Designing an antibody against a bacterial PIN family protein

The target is a putative PIN family toxin from a bacterial toxin-antitoxin system: MAKIVIDANVLISAAYGGVPLDAVSRAFSTGEVFLSPSVIEEIDATIRRLSSKIGEEKTGYLLTLWKRFQSHCTILLPREKAAICRDPKDDAYLHLCIAARADFLVTGDKDLLAVHPGSVAVLPVGLKIVTPRRFLELPRNR

The starting binder is an antibody Fv: VH: DVQLQESGPSLVKPSQTLSLTCSVTGDFFIRIQLSWIRKFPGNRLEYMGYVNVLGDKSYNPSLKSRISITRDTSKNQYYLDLNSVTTEDTATYYCANGNGGYWGQGTLVTVSA VL: DIVLTQSPATLSVTPGNSVSLSCRASQSVDTYLHWYQQKSHESPRLLIKYASSLESGIPSRFRGRGRGTRFRLSINSVETEDFGMYFCQQSDQDPATFGGGTKLEIK

This is the structural model for those sequences.
Amino acid sequence: MAKIVIDANVLISAAYGGVPLDAVSRAFSTGEVFLSPSVIEEIDATIRRLSSKIGEEKTGYLLTLWKRFQSHCTILLPREKAAICRDPKDDAYLHLCIAARADFLVTGDKDLLAVHPGSVAVLPVGLKIVTPRRFLELPRNR
Amino acid sequence: DVQLQESGPSLVKPSQTLSLTCSVTGDFFIRIQLSWIRKFPGNRLEYMGYVNVLGDKSYNPSLKSRISITRDTSKNQYYLDLNSVTTEDTATYYCANGNGGYWGQGTLVTVSA
Amino acid sequence: DIVLTQSPATLSVTPGNSVSLSCRASQSVDTYLHWYQQKSHESPRLLIKYASSLESGIPSRFRGRGRGTRFRLSINSVETEDFGMYFCQQSDQDPATFGGGTKLEIK
Repeated sequence: MAKIVIDANVLISAAYGGVPLDAVSRAFSTGEVFLSPSVIEEIDATIRRLSSKIGEEKTGYLLTLWKRFQSHCTILLPREKAAICRDPKDDAYLHLCIAARADFLVTGDKDLLAVHPGSVAVLPVGLKIVTPRRFLELPRNR
Repeated sequence: DVQLQESGPSLVKPSQTLSLTCSVTGDFFIRIQLSWIRKFPGNRLEYMGYVNVLGDKSYNPSLKSRISITRDTSKNQYYLDLNSVTTEDTATYYCANGNGGYWGQGTLVTVSA
Repeated sequence: DIVLTQSPATLSVTPGNSVSLSCRASQSVDTYLHWYQQKSHESPRLLIKYASSLESGIPSRFRGRGRGTRFRLSINSVETEDFGMYFCQQSDQDPATFGGGTKLEIK
């Protein structure tokens, strides 16, 4: 089973369908998805920031989806705190990848996509940081 | 253990409303987006529309004045209403999840006087 | 609406031979083109998403390719369980639309 980390914007975009929905569906049907307290805080904050744009009712539906997402994830406490990315909030995803020994980080974030796992010694050797589209192109059982 | 199942009447009279239910079991991601598709005699498929977990809806413009897709999140059920049907609405009706990986078995609805 | 034109309408083949099915879009759909199989008395079965991504459980003899307006589904060494209807579907623009289908039948 692949070990997978998914960023906040991919999860939120899945509610709107398309490629992000397909990627999330594959992740939960074929792999083990991980969270950490720092990633949970980031996702909570991201959803709360949407309330002024999409309204309270849709925000409530997103929070319900997010609660179900969490109930299907494995929660880890990363020990690594190294600064890797330009934006410290992106490091929380990478710290989680280290703790989970993740095979995939699924993200549309350009800063995360620019990270080359082979050039960062603390990252898992086989980690692939990929877009939702690229994740869908890769073999399921790797 | 994913299952989608359509239910409703198999015969509807012209000018009435066709009403179908899709009951869904399985992982939460199956219920993020739910679509209705129909297959006419002669094997033509038509995408009718969807509803997503946010309550947003999208309808095929050819049906927009007649179609309503709704959901009951507490029952994991999704509903199709098609108003003012004619014999041209005779088809097998399917529900499917958003990525198209899971479909119900389909239900034939005949519109006849 | 984007019109998808499938050809041929019917394709007769002896098991063991290879076939290629065509889907042409009335305007570009980029790679947002998907392939379904439907056998008699069954629901549609998703084979390929996004022109070329094979779905889980689908045999590797199925291959998709294309971008823009021209797409093909290939079946290498057709098996008896492959006979049935094949549909392309685009999801680039609402409403999603299906092609008219190709019937794959035994020669």

All structures here are computed, as is every verdict on whether a change helps binding, harms it or leaves it alone. Residues are numbered sequentially along each chain. Those marked heavy or light are the antibody's, and the rest are the target's.

Heavy CDR-H1 and CDR-H2 lie against target helices, around A15, L65 and F69. Light CDR-L1 and CDR-L2 meet V19, D22 and the stretch from R133 to R140. Each trial is compared with the reference, the best design so far.

Trial 1. In CDR-H2, heavy N52 hydrogen-bonds to the A15 backbone, heavy L54 packs against A15, Y16, K58 and L62, and heavy D56 forms a salt bridge with K58. What do heavy N52S, L54F and D56H do?

Result: The variant scores far below the reference, with no reliable pose. A crowded ring or the loss of the acid could be responsible.

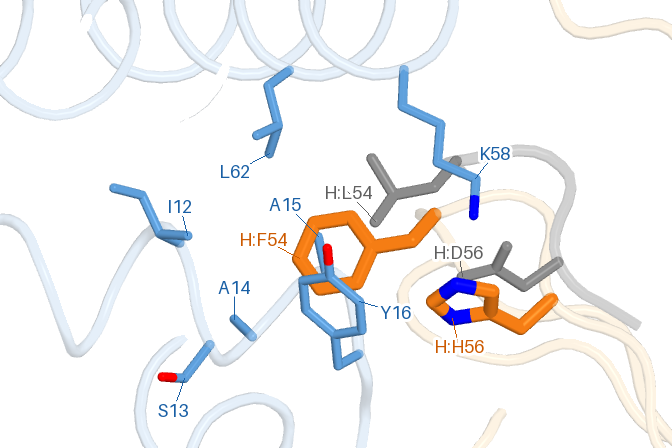
Heavy L54F and D56H overlaid on the reference pose near A15, Y16, K58 and L62, with old side chains gray, new ones orange and target residues blue. Each close-up shows one of several predicted models, with close polar atoms joined by dashes; a bond that most other predictions lack is treated as absent in the text.

Trial 2. Heavy F29 rests on S25 and target F28, heavy V53 rests on A15, and light T31 hydrogen-bonds to R133. How do heavy F29K, heavy V53F and light T31S fare?

Result: They score far below the reference, and their placement is uncertain. Lysine may suit the nonpolar contact poorly, or phenylalanine may be too bulky beside A15.

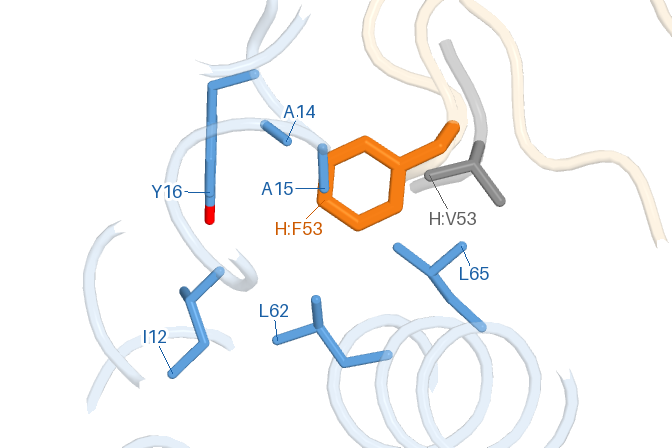
Heavy V53F overlaid on the reference pose near A15, L62 and L65.

Trial 3. In CDR-H3, heavy G98 grazes L21 and heavy N99 grazes D22 and S25, while light S56 just reaches R140. What follows from heavy G98I, heavy N99H and light S56W?

Result: The design scores far below the reference. Heavy H99 packs against L21 and D22 and light W56 against R140, but heavy I98 finds no stable contact. Light E55 loses its salt bridge to R140, which may outweigh the added packing.

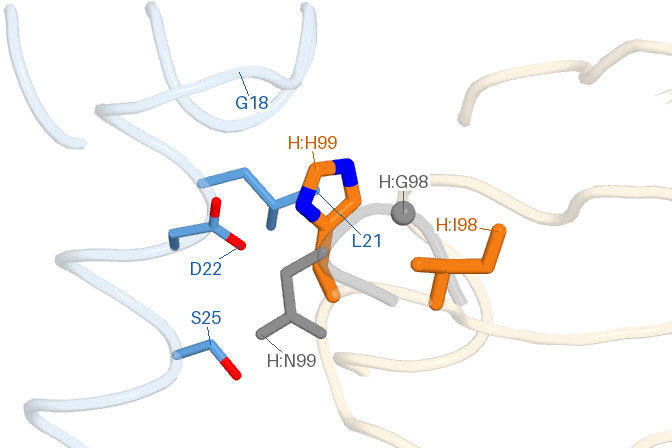
Heavy N99H and G98I beside G18, L21, D22 and S25.

Trial 4. Heavy D56 pairs with K58, light T31 bonds to R133, and light S53 brushes L136 and E137. What happens with heavy D56S, light T31G and light S53Y?

Result: This set scores far below the reference and has no dependable pose. Removing two polar partners of basic residues is a plausible cause.

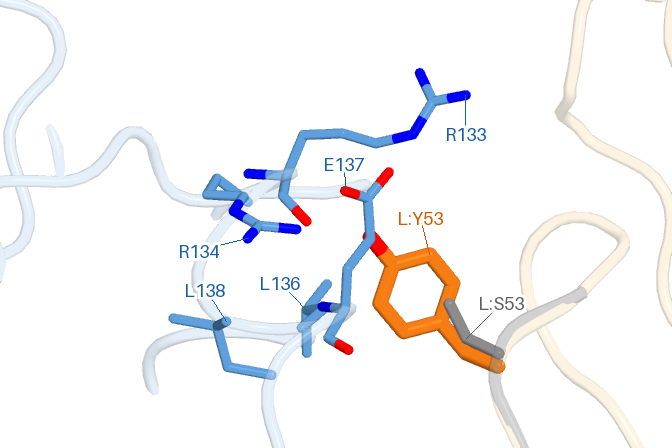
Light S53Y overlaid on the reference pose near R133, L136 and E137.

Trial 5. Light Y50 packs against V19, D22 and L136, hydrogen-bonding to D22 and the V19 backbone. Heavy L54 sits by Y16 and L62, and light S53 by L136. Where do heavy L54Y, light Y50F and light S53T land?

Result: They score far below the reference, without a convincing pose. Phenylalanine lacks tyrosine's hydrogen-bonding hydroxyl, and a ring at heavy 54 may again be too large.

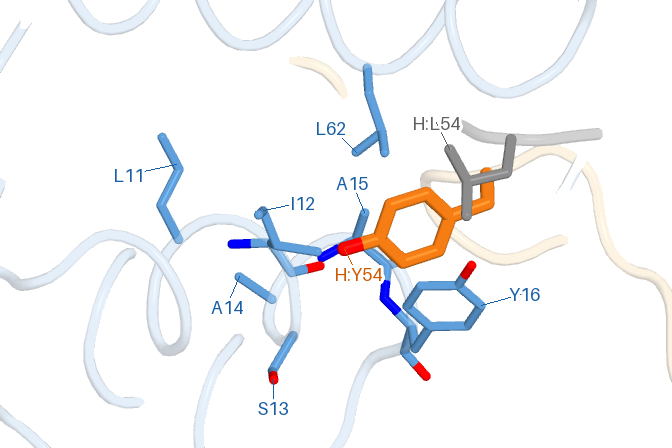
Heavy L54Y overlaid on the reference pose near A15, Y16 and L62.

Trial 6. Heavy V53 lies on A15, heavy N99 skims D22 and S25, and light S53 skims L136 and E137. What comes of heavy V53I, heavy N99S and light S53N?

Result: The variant scores above the reference and replaces it. Heavy I53 keeps the A15 contact, and heavy S99 only brushes D22. Light N53 reaches the L136 backbone with a new hydrogen bond, a likely contributor, though no change is tested alone.

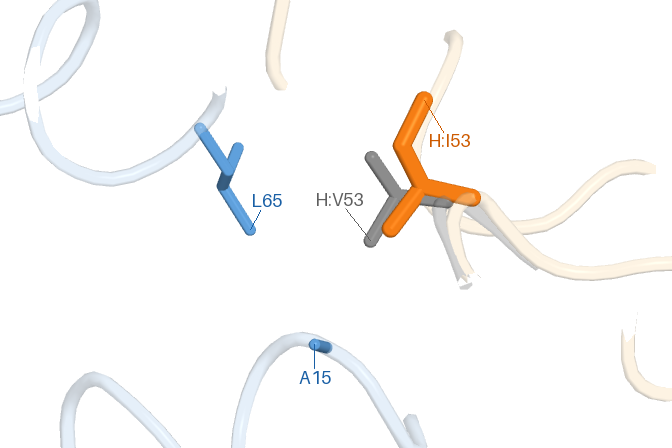
Heavy V53I beside A15 and L65.

Trial 7. Heavy I53 touches A15, light T31 bonds to R133, and light Y50 bonds to D22 while packing on V19 and L136. How do heavy I53T, light T31E and light Y50W compare?

Result: Together they score far below the reference. Heavy T53 still meets A15, and light E31 gains a salt bridge to R133. Light W50 extends its packing to G18 but loses the D22 hydrogen bond, perhaps leaving that acid covered and short of a partner.

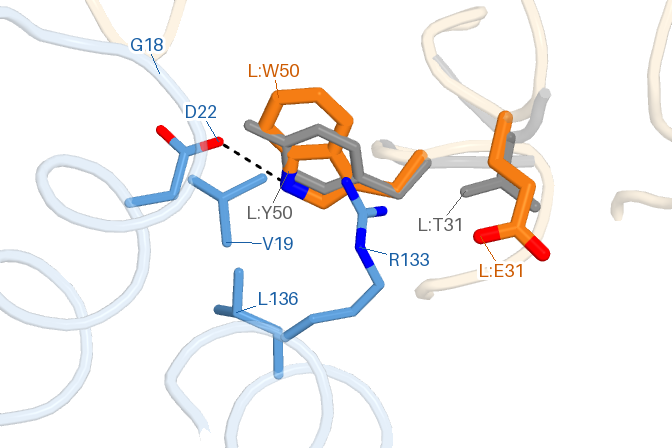
Light Y50W and T31E beside V19, D22, R133 and L136.

Trial 8. In the reference, heavy S99 grazes D22, light D30 forms a salt bridge with R133, and light S56 packs against R140. What do heavy S99P, light D30E and light S56G bring?

Result: The design scores below the reference. Heavy P99 packs against L21, D22 and S25, but both light positions slip to marginal contact, and heavy I32 leaves A15. These losses, including the salt bridge, probably exceed the gain.

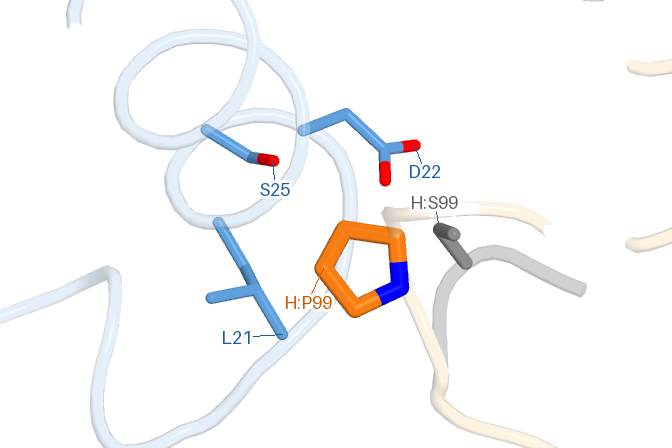
Heavy S99P beside L21, D22 and S25.

Trial 9. Heavy F29 now packs against V24 and target F28, heavy Q33 brushes Y16 and G17, and light Y32 rests on V19. What is the effect of heavy F29L, heavy Q33R and light Y32S?

Result: This variant scores above the reference and is carried forward. Heavy L29 makes only faint contact, but heavy R33 hydrogen-bonds to the Y16 backbone and packs on G17, and light S32 bonds to R133. Light T31 also gains a bond to E137, and light N53 one to the L138 backbone. The richer polar network may explain the advance.

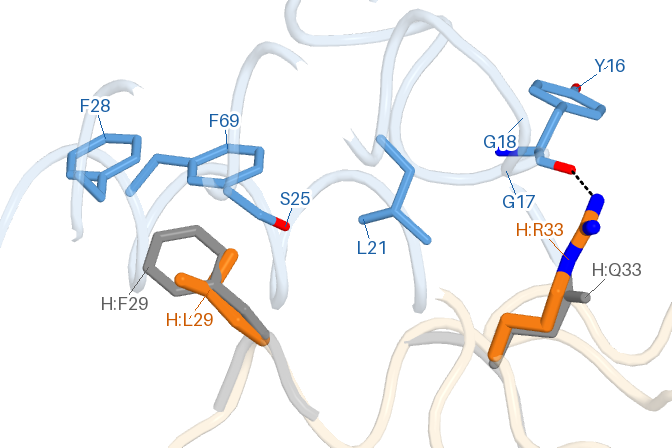
Heavy F29L and Q33R beside Y16, G17, S25 and target F28.

Trial 10. Heavy F28 packs against L65, R68, F69 and H72, heavy N52 now only grazes A15 and Y16, and light Y50 bonds to D22. How does the design respond to heavy F28S, heavy N52Y and light Y50W?

Result: It scores far below the reference, and no trustworthy pose emerges. Serine cannot cover the patch the ring occupied, and tryptophan may again serve D22 poorly.

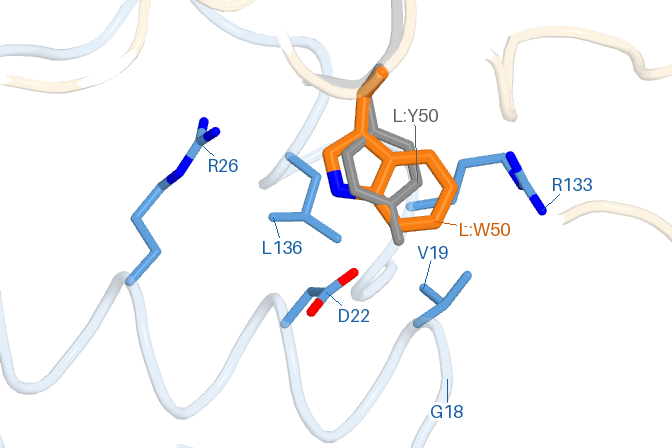
Light Y50W overlaid on the reference pose near V19, D22 and L136.

Trial 11. Heavy R31 sits near the like-charged R68, heavy G98 skims L21 and D22, and light N53 bonds to R26 and the L138 backbone. What about heavy R31E, heavy G98H and light N53S?

Result: The variant scores about level with the reference, which stays. Heavy E31 forms a salt bridge with R68, and heavy H98 packs into the G17 to L21 stretch, bonding to D22 and the G18 backbone. Light S53 keeps only the R26 bond, so gains and losses may cancel.

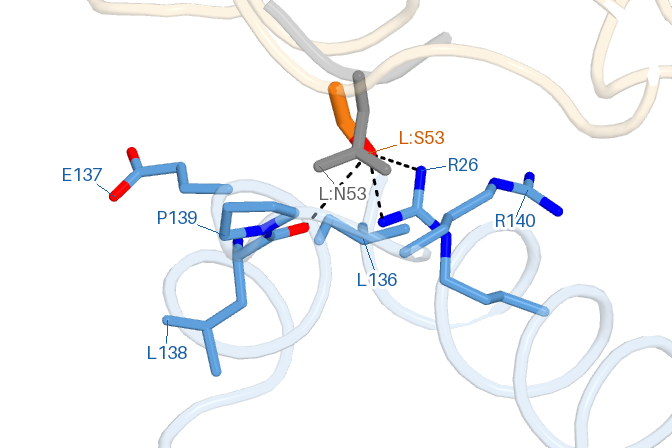
Light N53S beside R26, L136 and L138.

Trial 12. Heavy F28 covers the patch from L65 to H72, light Y50 spans V19, D22 and L136, and the light L54 backbone bonds to R140. What do heavy F28V, light Y50N and light L54F yield?

Result: The trio scores far below the reference. Light F54 keeps the backbone bond, but heavy V28 no longer reaches F69 or H72, and light N50 holds D22 while giving up V19 and L136. Light T31 also loses E137. The smaller side chains probably cover too little surface.

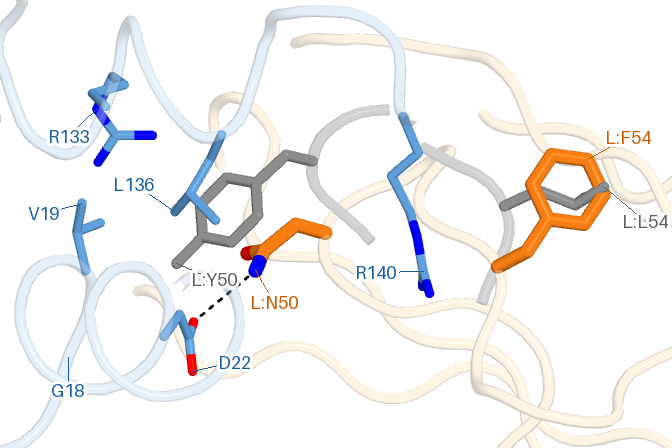
Light Y50N and L54F beside V19, D22, L136 and R140.

Trial 13. Heavy I30 and heavy L34 have no lasting target contact, and heavy G98 grazes L21 and D22. What happens with heavy I30V, L34I and G98N?

Result: The design scores above the reference and takes its place. Heavy N98 packs against G17 and L21 and bonds to D22 and the G18 backbone. Heavy L29 gains packing on F69, and heavy N52 on Y16. The asparagine is the likeliest cause, though the other two changes, still out of contact, could help indirectly.

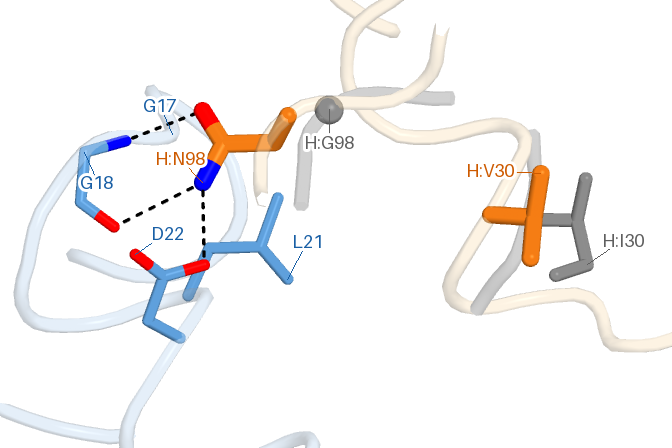
Heavy G98N and I30V, with target G17, G18, L21 and D22.

Trial 14. Heavy R31 remains near R68, heavy I53 now skims A15 and Y61, and heavy N98 bonds to G18 and D22. How do heavy R31K, I53V and N98K perform?

Result: They score far below the reference, with no settled pose. Although lysine complements D22 in charge, it may be too long for the space asparagine fills.

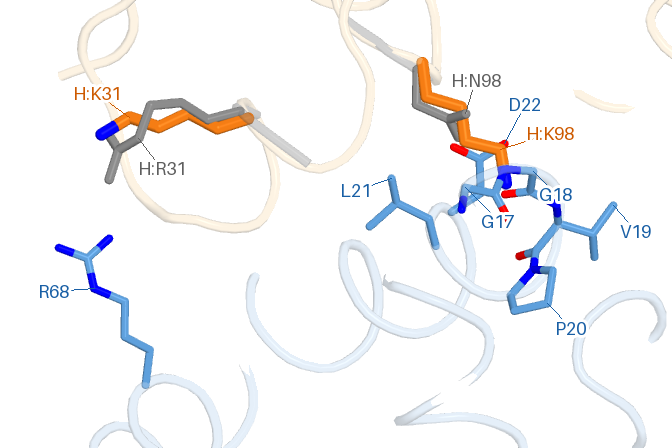
Heavy N98K and R31K overlaid on the reference pose near G18, D22 and R68.

Trial 15. Heavy F28 lies on L65, R68, F69 and H72, heavy S99 brushes D22, and the light L54 backbone bonds to R140. Where do heavy F28M, heavy S99F and light L54I leave the design?

Result: It scores far below the reference. Heavy M28 meets T64, L65 and R68 but misses F69 and H72, heavy F99 packs on D22, and light I54 loses the R140 bond. A new salt bridge from heavy D27 to R68 apparently cannot compensate.

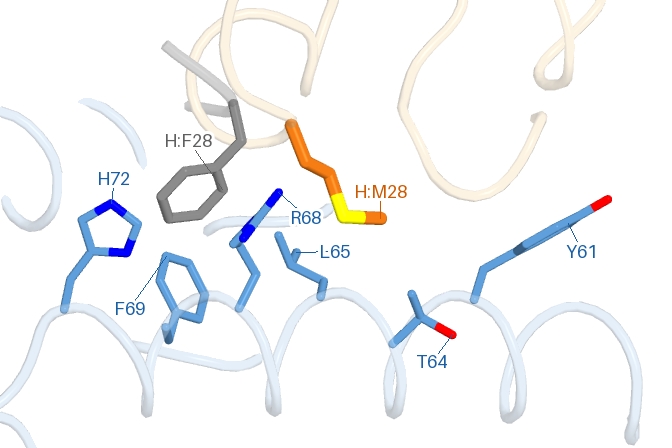
Heavy F28M beside T64, L65, R68, F69 and H72.

The best design comes from trial 13 and includes the changes from trials 6 and 9. It scores far above the start, with a confidently predicted interface: VH: DVQLQESGPSLVKPSQTLSLTCSVTGDFLVRIRISWIRKFPGNRLEYMGYVNILGDKSYNPSLKSRISITRDTSKNQYYLDLNSVTTEDTATYYCANNSGGYWGQGTLVTVSA VL: DIVLTQSPATLSVTPGNSVSLSCRASQSVDTSLHWYQQKSHESPRLLIKYASNLESGIPSRFRGRGRGTRFRLSINSVETEDFGMYFCQQSDQDPATFGGGTKLEIK

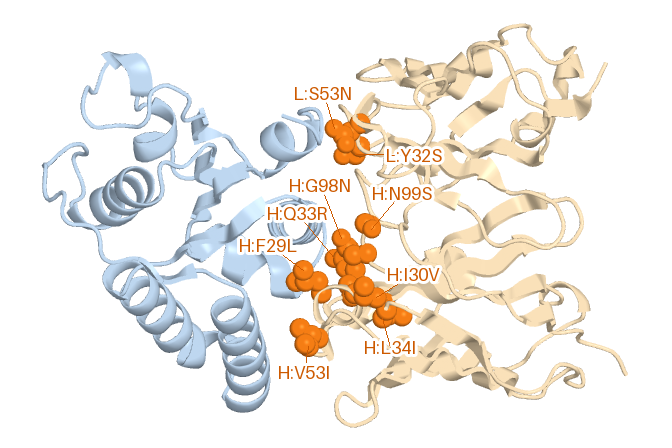
The final complex, with the target pale blue, the binder pale orange and side chains that differ from the start as orange spheres.

What does this target want? Since changes come in groups, each preference is an inference. The predictions favor phenylalanine at heavy 28, reaching F69 and H72, and aliphatic side chains at heavy 32 and 54 around A15, with an acid at heavy 56 facing K58. At light 50 they favor tyrosine, which both covers V19 and L136 and bonds to D22, beside the salt bridge from light K49.

They also favor hydrogen bonds to exposed target backbone, from heavy R33, heavy N98 and light N53, along with polar partners for the target's tail: light S32 for R133, light T31 for E137 and light E55 for R140. They argue against replacing heavy F28 or light Y50, putting rings at heavy 53 or 54, placing isoleucine or lysine at heavy 98, or trading polar bonds for extra packing.